A tyrosine on one of the target's strands lies amid a varied site, with hydrophobic side chains, an arginine and a histidine-bearing loop nearby. The target is uracil phosphoribosyltransferase from Listeria monocytogenes serotype 4a, and the binder is a 78-residue helical miniprotein. All structures and binding outcomes here are computed, and none has been tested experimentally.

Target: MANVHVINHPLVQHKLTIIRDKNTGTKAFRELVDEVATLMAYEITRDMELEDIQVETPLQTTTAKTLTGKKLGIVPILRAGLGMQDGILKLIPAAKVGHVGLYRDHDTLEPVEYFVKLPSDVEERLFIVVDPMLATGGSAIMAIDCLKKRGARNMKFMCLVAAPEGVKALQDAHPDVEIYVAGLDEKLDENGYIRPGLGDAGDRLFGTK

Starting binder: QDLEEELERELFELADKIVEFVEKKGSEAPGDSEKGKILKKFMKKIKEILEEFFDNGNYEESMEKLKELQKEFKKEFQ

Backbone model:
């Protein structure tokens, strides 16, 4: 699995365990998802390019490093992906948000796009596509299809938990996309839930059932 | 800037909540083509509201339209 990266940092794993706990309430769940998204964004940006600039400290002018290279975009897969967006923006406030709205069609039960709005420089921008869960892979595949159709070339996918089935599906459809997970779980169950999983991330983030 | 991002996020949270209701109602009656047409109408209205928001930037107007659409959806499908 050359393009799948499990982020094994102890703080990420500790927080993921609390996220998994059925007794973790909506507020704590949202806060922990936000924190894990920040920590994961820190890891996935390790290879960002730097350039020298002059900065004037209170004591002197000196040469220091600033980010250069590709601009960043965040593409949350709605609705649950919004829970991860804020954590990434806190770390990388210059990132722009792209919007890809998908829904499951009544007749086909497949994801179809209903709304797409992307920031400028689509071909050069590095997009981080986020969804707390990579289950069957259908939504992730479609979101990345939508981005590629509009000229995106540089994409990474980030999630909290993934089933091997969803990872395989995404790898087969988009082998050029690096996949970052906090937990690579055992399987999808017969109802399409990730096991051991964390339940329905959208419901837990927004307090619905 | 931070406020604008927060307001945009809230708009999309409401839009997606309506989309989840559309998906739920669709899954409860597979093969009902009349219901499917109505659900597609709601999806088209959501799209139009979001497009208008990006055209004019009027968060309050867009939120009110989404809230009205949510009420209309609930009355239609209870």
């Amino acid at each position: 699995m050359a393009n799948v990266h499990v982020i094994n940092h102890p703080l990420v794993q500790h927080k993921l365990t609390i996220i998994r706990d059925k007794n973790t309430g909506t507020k704590a769940f949202r806060e922990l998802v936000d924190e894990v998204a920040t920590l994961m964004a820190y890891e996935i940006t390790r290879d960002m390019e730097l350039e020298d600039i002059q900065v004037e400290t209170p004591l002197q002018t000196t040469t220091a490093k600033t980010l250069t290279g590709k601009k960043l975009g965040i593409v949350p897969i709605l609705r649950a992906g919004l829970g991860m967006q804020d954590g990434i923006l806190k770390l990388i406030p210059a990132a722009k948000v792209g919007h890809v709205g998908l829904y499951r069609d009544h007749d086909t039960l497949e994801p179809v796009e209903y709304f797409v709005k992307l920031p400028s420089d689509v071909e050069e921008r590095l997009f981080i596509v986020v969804d707390p869960m990579l289950a069957t892979g259908g939504s992730a595949i479609m979101a990345i299809d939508c981005l590629k159709k509009r000229g995106a070339r540089n994409m990474k996918f980030m999630c909290l938990v993934a089933a091997p089935e969803g990872v395989k599906a995404l790898q087969d459809a988009h082998p050029d996309v690096e996949i970052y997970v906090a937990g690579l779980d055992e399987k999808l169950d017969e109802n399409g839930y990730i096991r051991p999983g964390l339940g329905d991330a959208g419901d837990r983030l927004f307090g619905t059932k | 800037q931070d406020l604008e991002e927060e307001l945009e996020r809230e708009l999309f949270e409401l839009a997606d909540k309506i989309v989840e209701f559309v998906e739920k109602k669709g899954s409860e009656a597979p093969g009902d083509s009349e219901k499917g047409k109505i659900l597609k109408k709601f999806m088209k209205k959501i799209k139009e509201i979001l497009e208008e928001f990006f055209d004019n930037g009027n968060y309050e107007e867009s939120m009110e339209k989404l809230k009205e659409l949510q009420k209309e959806f609930k009355k239609e499908f209870q």

Each mutant is made from the baseline, the best design so far, and compared with it. Residues discussed with numbers below 70 are the binder's, and those above 70 are the target's.

Ile46, in the binder's second helix, packs against the target's Tyr114. Does Ile46Phe improve recognition of the target?

Prediction: No, recognition worsens greatly, and no reliable bound arrangement emerges. The aromatic ring may be too bulky for this space.

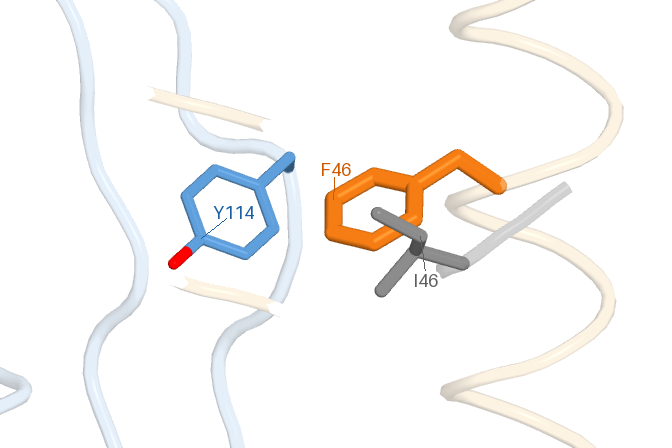
Ile46Phe beside Tyr114, with the old side chain gray, the new one orange and target residues blue. In every panel, a dashed line is a polar contact in that particular model; a bond that most other predictions lack is treated as absent in the text.

Leu39, also in the second helix, rests on the target's loop residue His106. Would Leu39Gln disrupt binding?

Prediction: No, it enhances binding, and this mutant becomes the baseline. Gln39 touches Tyr103, Asp105 and His106 and hydrogen bonds to the backbone of Arg104 and His106. Its amide probably satisfies exposed backbone groups that leucine can only cover.

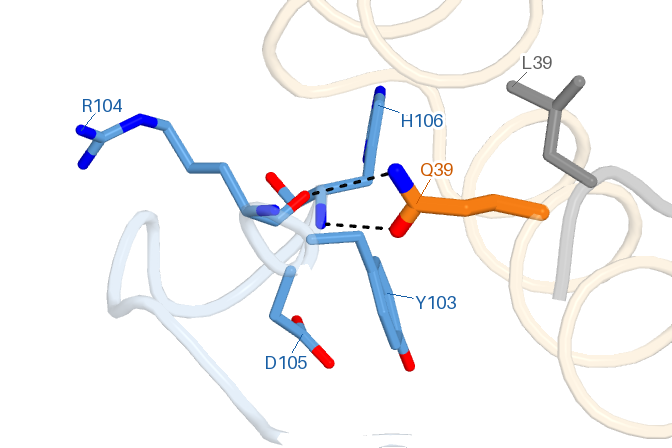
Leu39Gln with Tyr103, Arg104, Asp105 and His106.

In the first helix, Phe12 contacts His99 and Phe115, while Asp16 lies against Leu78 and Arg79, bonding to the arginine's backbone. Assume Phe12Met + Asp16Gln is introduced. Is binding expected to drop?

Prediction: No, it rises, and both mutations are carried forward. Met12 adds contact with Leu78. Gln16 trades the old hydrogen bond for bonds to Tyr114 and the Leu102 backbone. Methionine's flexibility and glutamine's reach may each help, but their contributions cannot be separated.

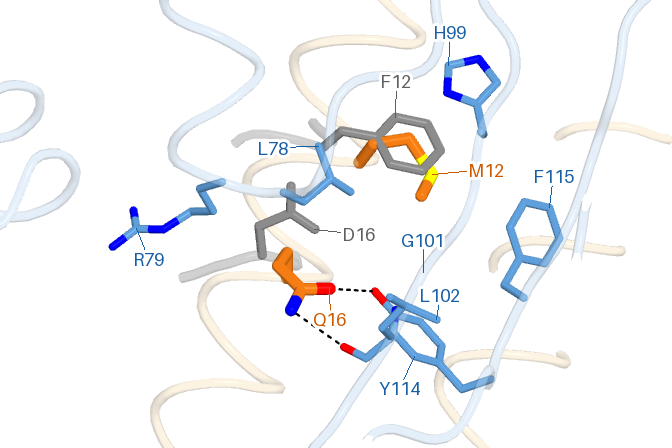
Phe12Met + Asp16Gln among Leu78, Arg79, His99, Leu102, Tyr114 and Phe115.

Glu8 hydrogen bonds to His99, Lys17 leans on Arg79, and the second helix's Glu51 contacts Phe115. Will the target be bound less tightly after Glu8Asp + Lys17Tyr + Glu51Asp?

Prediction: Yes, less tightly, so the baseline stands. Tyr17 reaches Arg79 and Thr208, but the shorter aspartates only graze their partners, and Arg9 loses its bond to the Leu82 backbone. No single cause is isolated.

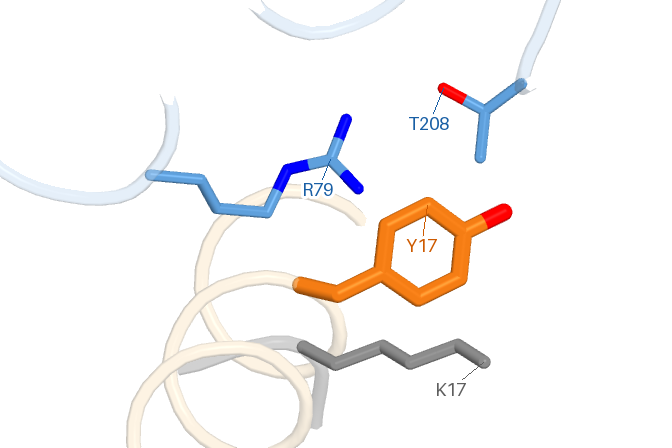
Lys17Tyr with Arg79 and Thr208.

Gly26, near the first helix's end, and Ala29, in the following loop, use their backbones to hydrogen bond to His106. Glu51 rests on Phe115. Would skipping Gly26Pro + Ala29Gln + Glu51Arg mean missing a better binder?

Prediction: No, binding declines sharply. None of the new residues holds a stable target contact, and Lys35 leaves His106. Proline may distort the end of the helix, though the other mutations could share the blame.

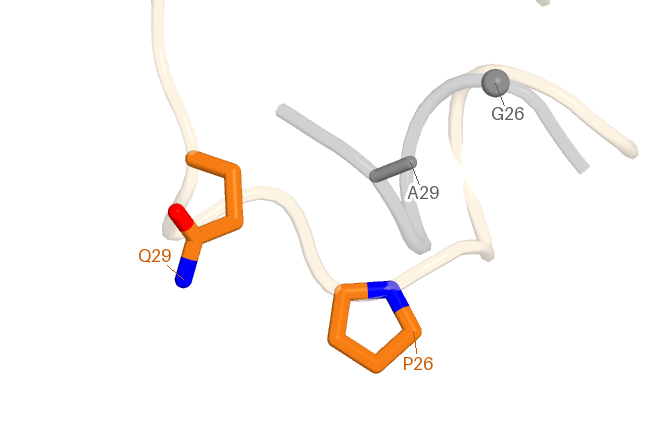
Gly26Pro + Ala29Gln, with the old binder overlaid on the new pose and no target residue near enough to draw.

Along the first helix, Arg9 forms a salt bridge with Asp86 and bonds to the Leu82 backbone. Met12 nestles against Leu78, His99 and Phe115, and Ala15 brushes Tyr114. Does Arg9Leu + Met12Asn + Ala15Asn improve recognition?

Prediction: No, recognition is far worse, with no dependable model of the complex. Removing a charge pair while placing polar amides near hydrophobic surface is a plausible cause.

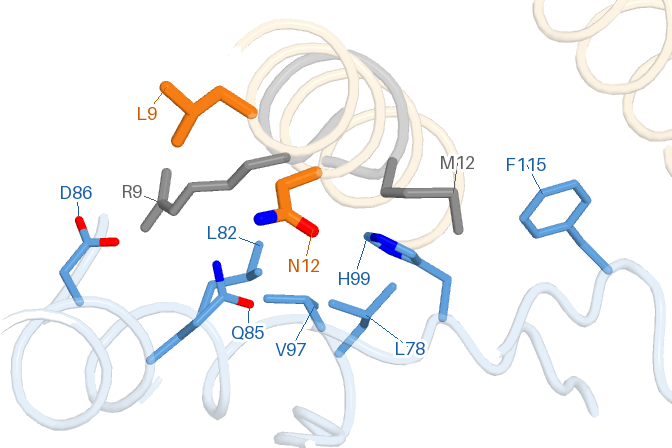
Arg9Leu + Met12Asn near Leu78, Leu82, Asp86, His99 and Phe115.

Gln1, at the binder's N-terminus, has no lasting target contact. Would Gln1Met disrupt binding?

Prediction: No, binding looks undisturbed, and the baseline stays. Met1 reaches Leu89, but contact from a presumably mobile chain end seems to add little.

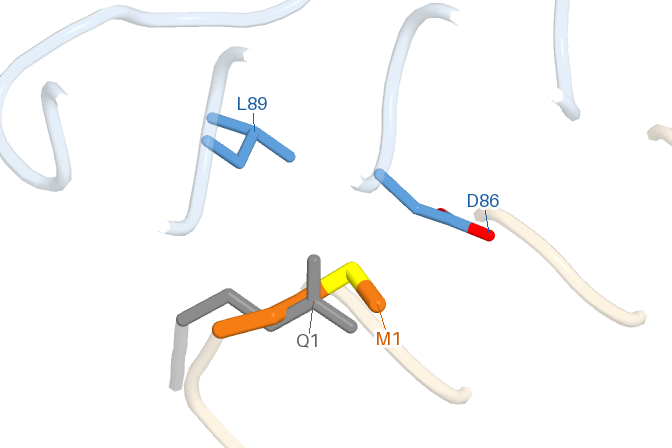
Gln1Met near Asp86 and Leu89.

In the first helix, Glu20 pairs with Arg79, while Glu23 contacts Tyr103 and Arg104 and bonds to the latter's backbone. Pro30, in the loop, skims His106. Assume Glu20Arg + Glu23Tyr + Pro30His is introduced. Is binding expected to drop?

Prediction: Yes, steeply. Arg20 touches Tyr103 but brings positive charge close to Arg79. Tyr23 lies against Tyr103, Asp105 and Val112 without the backbone bond, and His30 just reaches Asp107. Turning attraction into repulsion probably contributes.

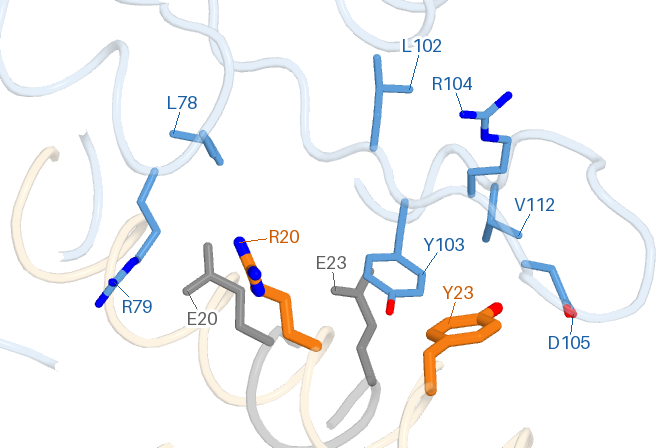
Glu20Arg + Glu23Tyr with Arg79, Tyr103, Arg104, Asp105 and Val112.

Gly26 bonds through its backbone to His106, and Phe54, in the second helix, covers His99, Phe115 and Lys117. Will the target be bound less tightly after Gly26Lys + Phe54Met?

Prediction: Yes, less tightly. Lys26 gains a salt bridge with Asp107, but Met54 misses Lys117. Elsewhere, Met12 leaves Leu78, and Arg9 and Gln16 lose their bonds to the target's backbone. Losing the broad ring may loosen the fit, though either mutation could be responsible.

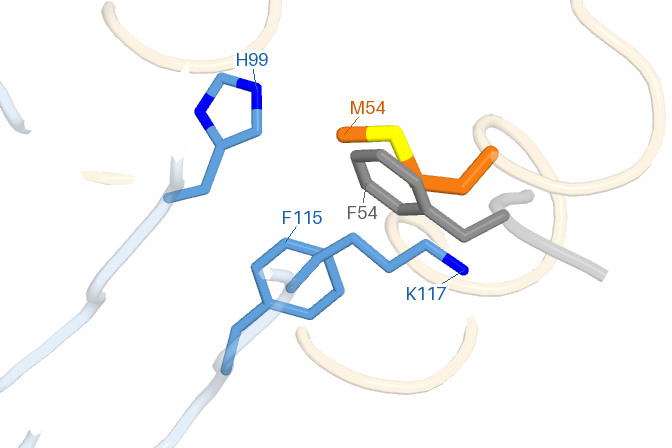
Phe54Met with His99, Phe115 and Lys117.

Neither Val22 in the first helix nor Glu61 in the third holds a target contact, while Gly26 bonds to His106. Would skipping Val22Ile + Gly26Leu + Glu61Lys mean missing a better binder?

Prediction: Yes, this mutant binds better and becomes the baseline. The contacts do not explain why: Ile22 and Lys61 stay clear of the target, Leu26 only grazes His106, and Ala29 loses its bond to that histidine. The binder's own fold may be steadier, since leucine favors helices more than glycine does.

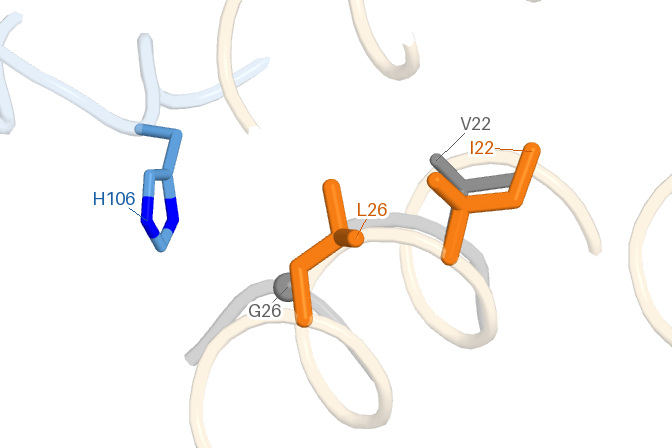
Val22Ile + Gly26Leu near His106.

Ser27, at the end of the first helix, lightly touches His106. Does Ser27Ala improve recognition?

Prediction: No, recognition is essentially unaffected, and the mutation is not kept. Ala27 makes the same faint contact, suggesting that the hydroxyl matters little.

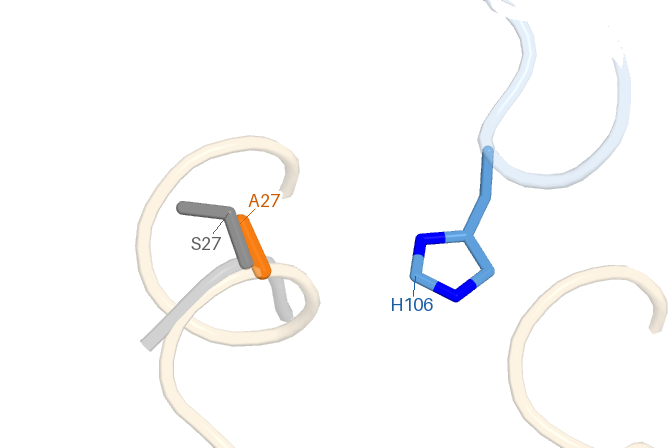
Ser27Ala beside His106.

Early in the first helix, Glu5 skims Leu89 and Ala95, while Arg9 engages Leu82 and Asp86. Would Glu5Gln + Arg9Lys disrupt binding?

Prediction: No, binding looks undisturbed, and the baseline stays. Gln5 hydrogen bonds to the Ala95 backbone. Lys9 loses the bond to the Leu82 backbone but keeps the packing and the Asp86 salt bridge, so a long, positive side chain may suffice.

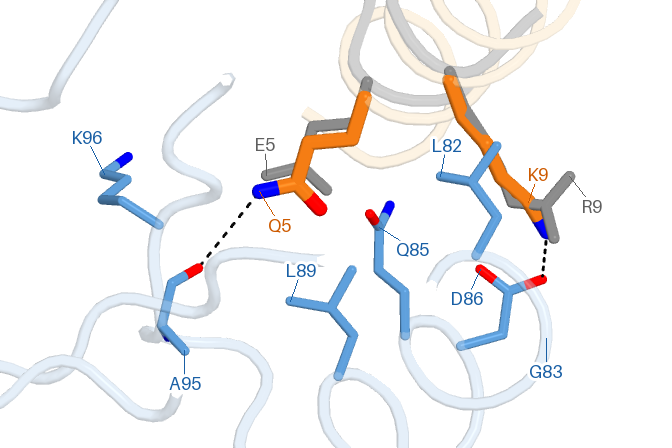
Glu5Gln + Arg9Lys with Leu82, Asp86, Leu89 and Ala95.

Ile46 sits against Tyr114, while Gln1 and the loop residue Asn58 make no consistent target contact. Assume Gln1Met + Ile46Leu + Asn58Asp is introduced. Is binding expected to drop?

Prediction: No, it stays level, and nothing is carried forward. Met1 again finds Leu89, Asp58 stays off the target, and Leu46 preserves the Tyr114 contact. Leucine's tolerance supports the idea that phenylalanine was too large here.

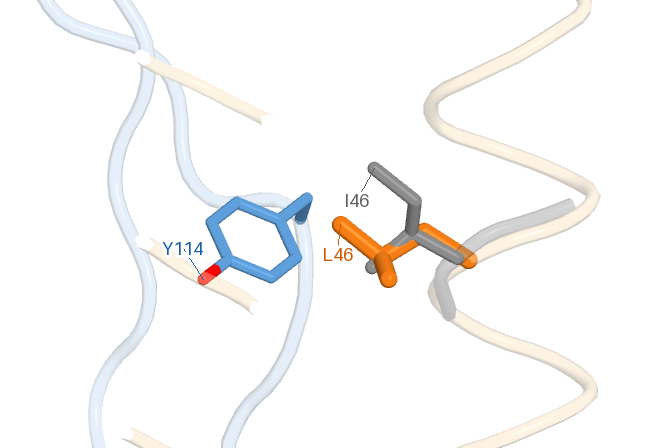
Ile46Leu beside Tyr114.

Gln16 hydrogen bonds to Tyr114 and the Leu102 backbone, and Glu23 now rests on Arg104. Will the target be bound less tightly after Gln16Phe + Glu23Tyr?

Prediction: Yes, less tightly. Phe16 contacts Leu78, Arg79 and Leu82 but cannot make glutamine's hydrogen bonds. Tyr23 holds no stable contact, and Met12 slips off Leu78 and Phe115. Added bulk apparently fails to replace the polar fit, though neither mutation is isolated.

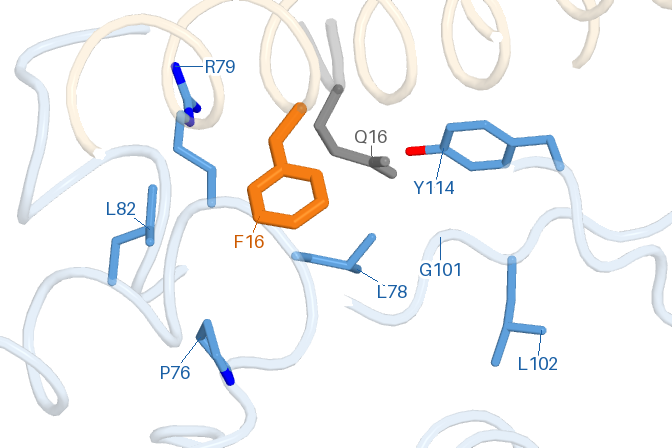
Gln16Phe among Leu78, Arg79, Leu82, Leu102 and Tyr114.

Glu8 bonds to His99, Arg9 engages Leu82 and Asp86, and Glu51 contacts Phe115. Would skipping Glu8Lys + Arg9Lys + Glu51Asp mean missing a better binder?

Prediction: No, it binds about the same, so the baseline stands. Lys8 lies against His99, which now hydrogen bonds to Glu5, perhaps in compensation. Lys9 keeps the salt bridge. Asp51 again only grazes Phe115, so it probably does not explain the earlier decline alone.

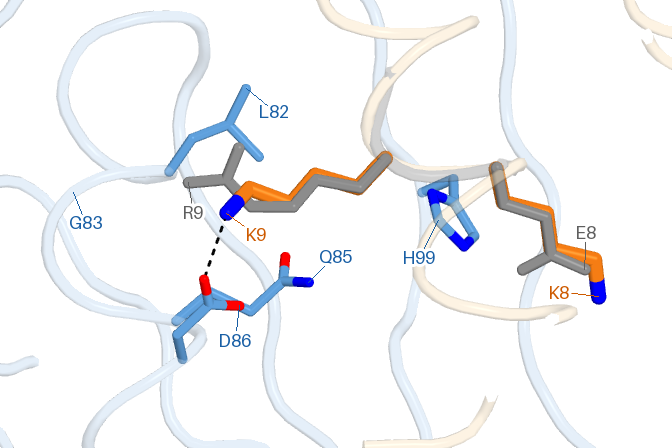
Glu8Lys + Arg9Lys with Leu82, Asp86 and His99.

Glu5 has only glancing contact with Leu89 and Ala95. Does Glu5Gln by itself improve recognition?

Prediction: No, recognition is unaffected, and the mutation is not kept. Gln5 settles against Val97 without the Ala95 bond seen earlier, suggesting a peripheral position with no fixed partner.

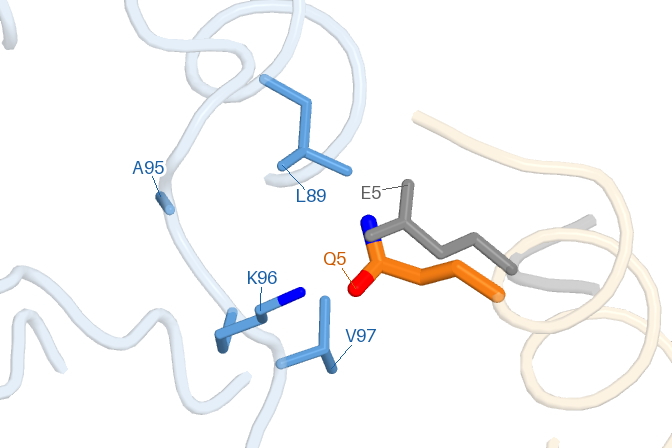
Glu5Gln near Leu89, Ala95 and Val97.

The best design carries Phe12Met + Asp16Gln + Val22Ile + Gly26Leu + Leu39Gln + Glu61Lys. Its interface is modelled with confidence, and it is predicted to bind far better than the starting design.

Final binder: QDLEEELERELMELAQKIVEFIEKKLSEAPGDSEKGKIQKKFMKKIKEILEEFFDNGNYEKSMEKLKELQKEFKKEFQ

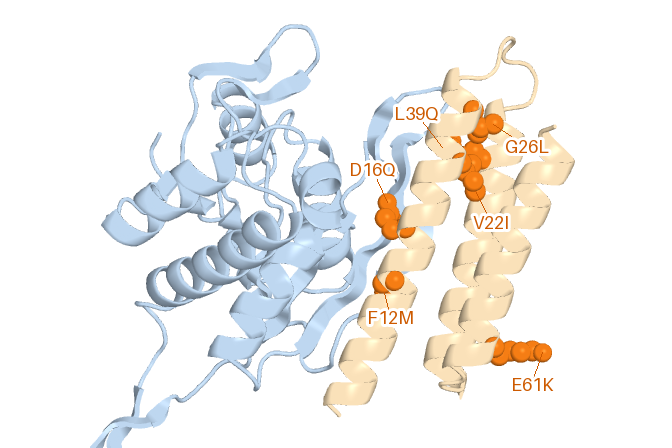
The final complex, with the target pale blue, the binder pale orange and side chains that differ from the start as orange spheres.

The predictions favor a binder that combines hydrophobic packing with hydrogen bonds to the target's backbone. Glutamine suits position 39, reaching the backbone of Arg104 and His106, and position 16, reaching the Leu102 backbone and Tyr114. The favored packing uses Met12 and Phe54 against His99 and Phe115, with isoleucine or leucine at 46 against Tyr114. Charges complement their partners: arginine or lysine at 9 for Asp86, and glutamate at 20 for Arg79. Positions 1, 5 and 27 appear to offer little.

The clearest thing to avoid is phenylalanine at 46. With less certainty, because they appear only in combinations, the predictions also disfavor arginine at 20, aromatic rings at 16 and 23, proline at 26, and the loss of charge at 9 or hydrophobicity at 12.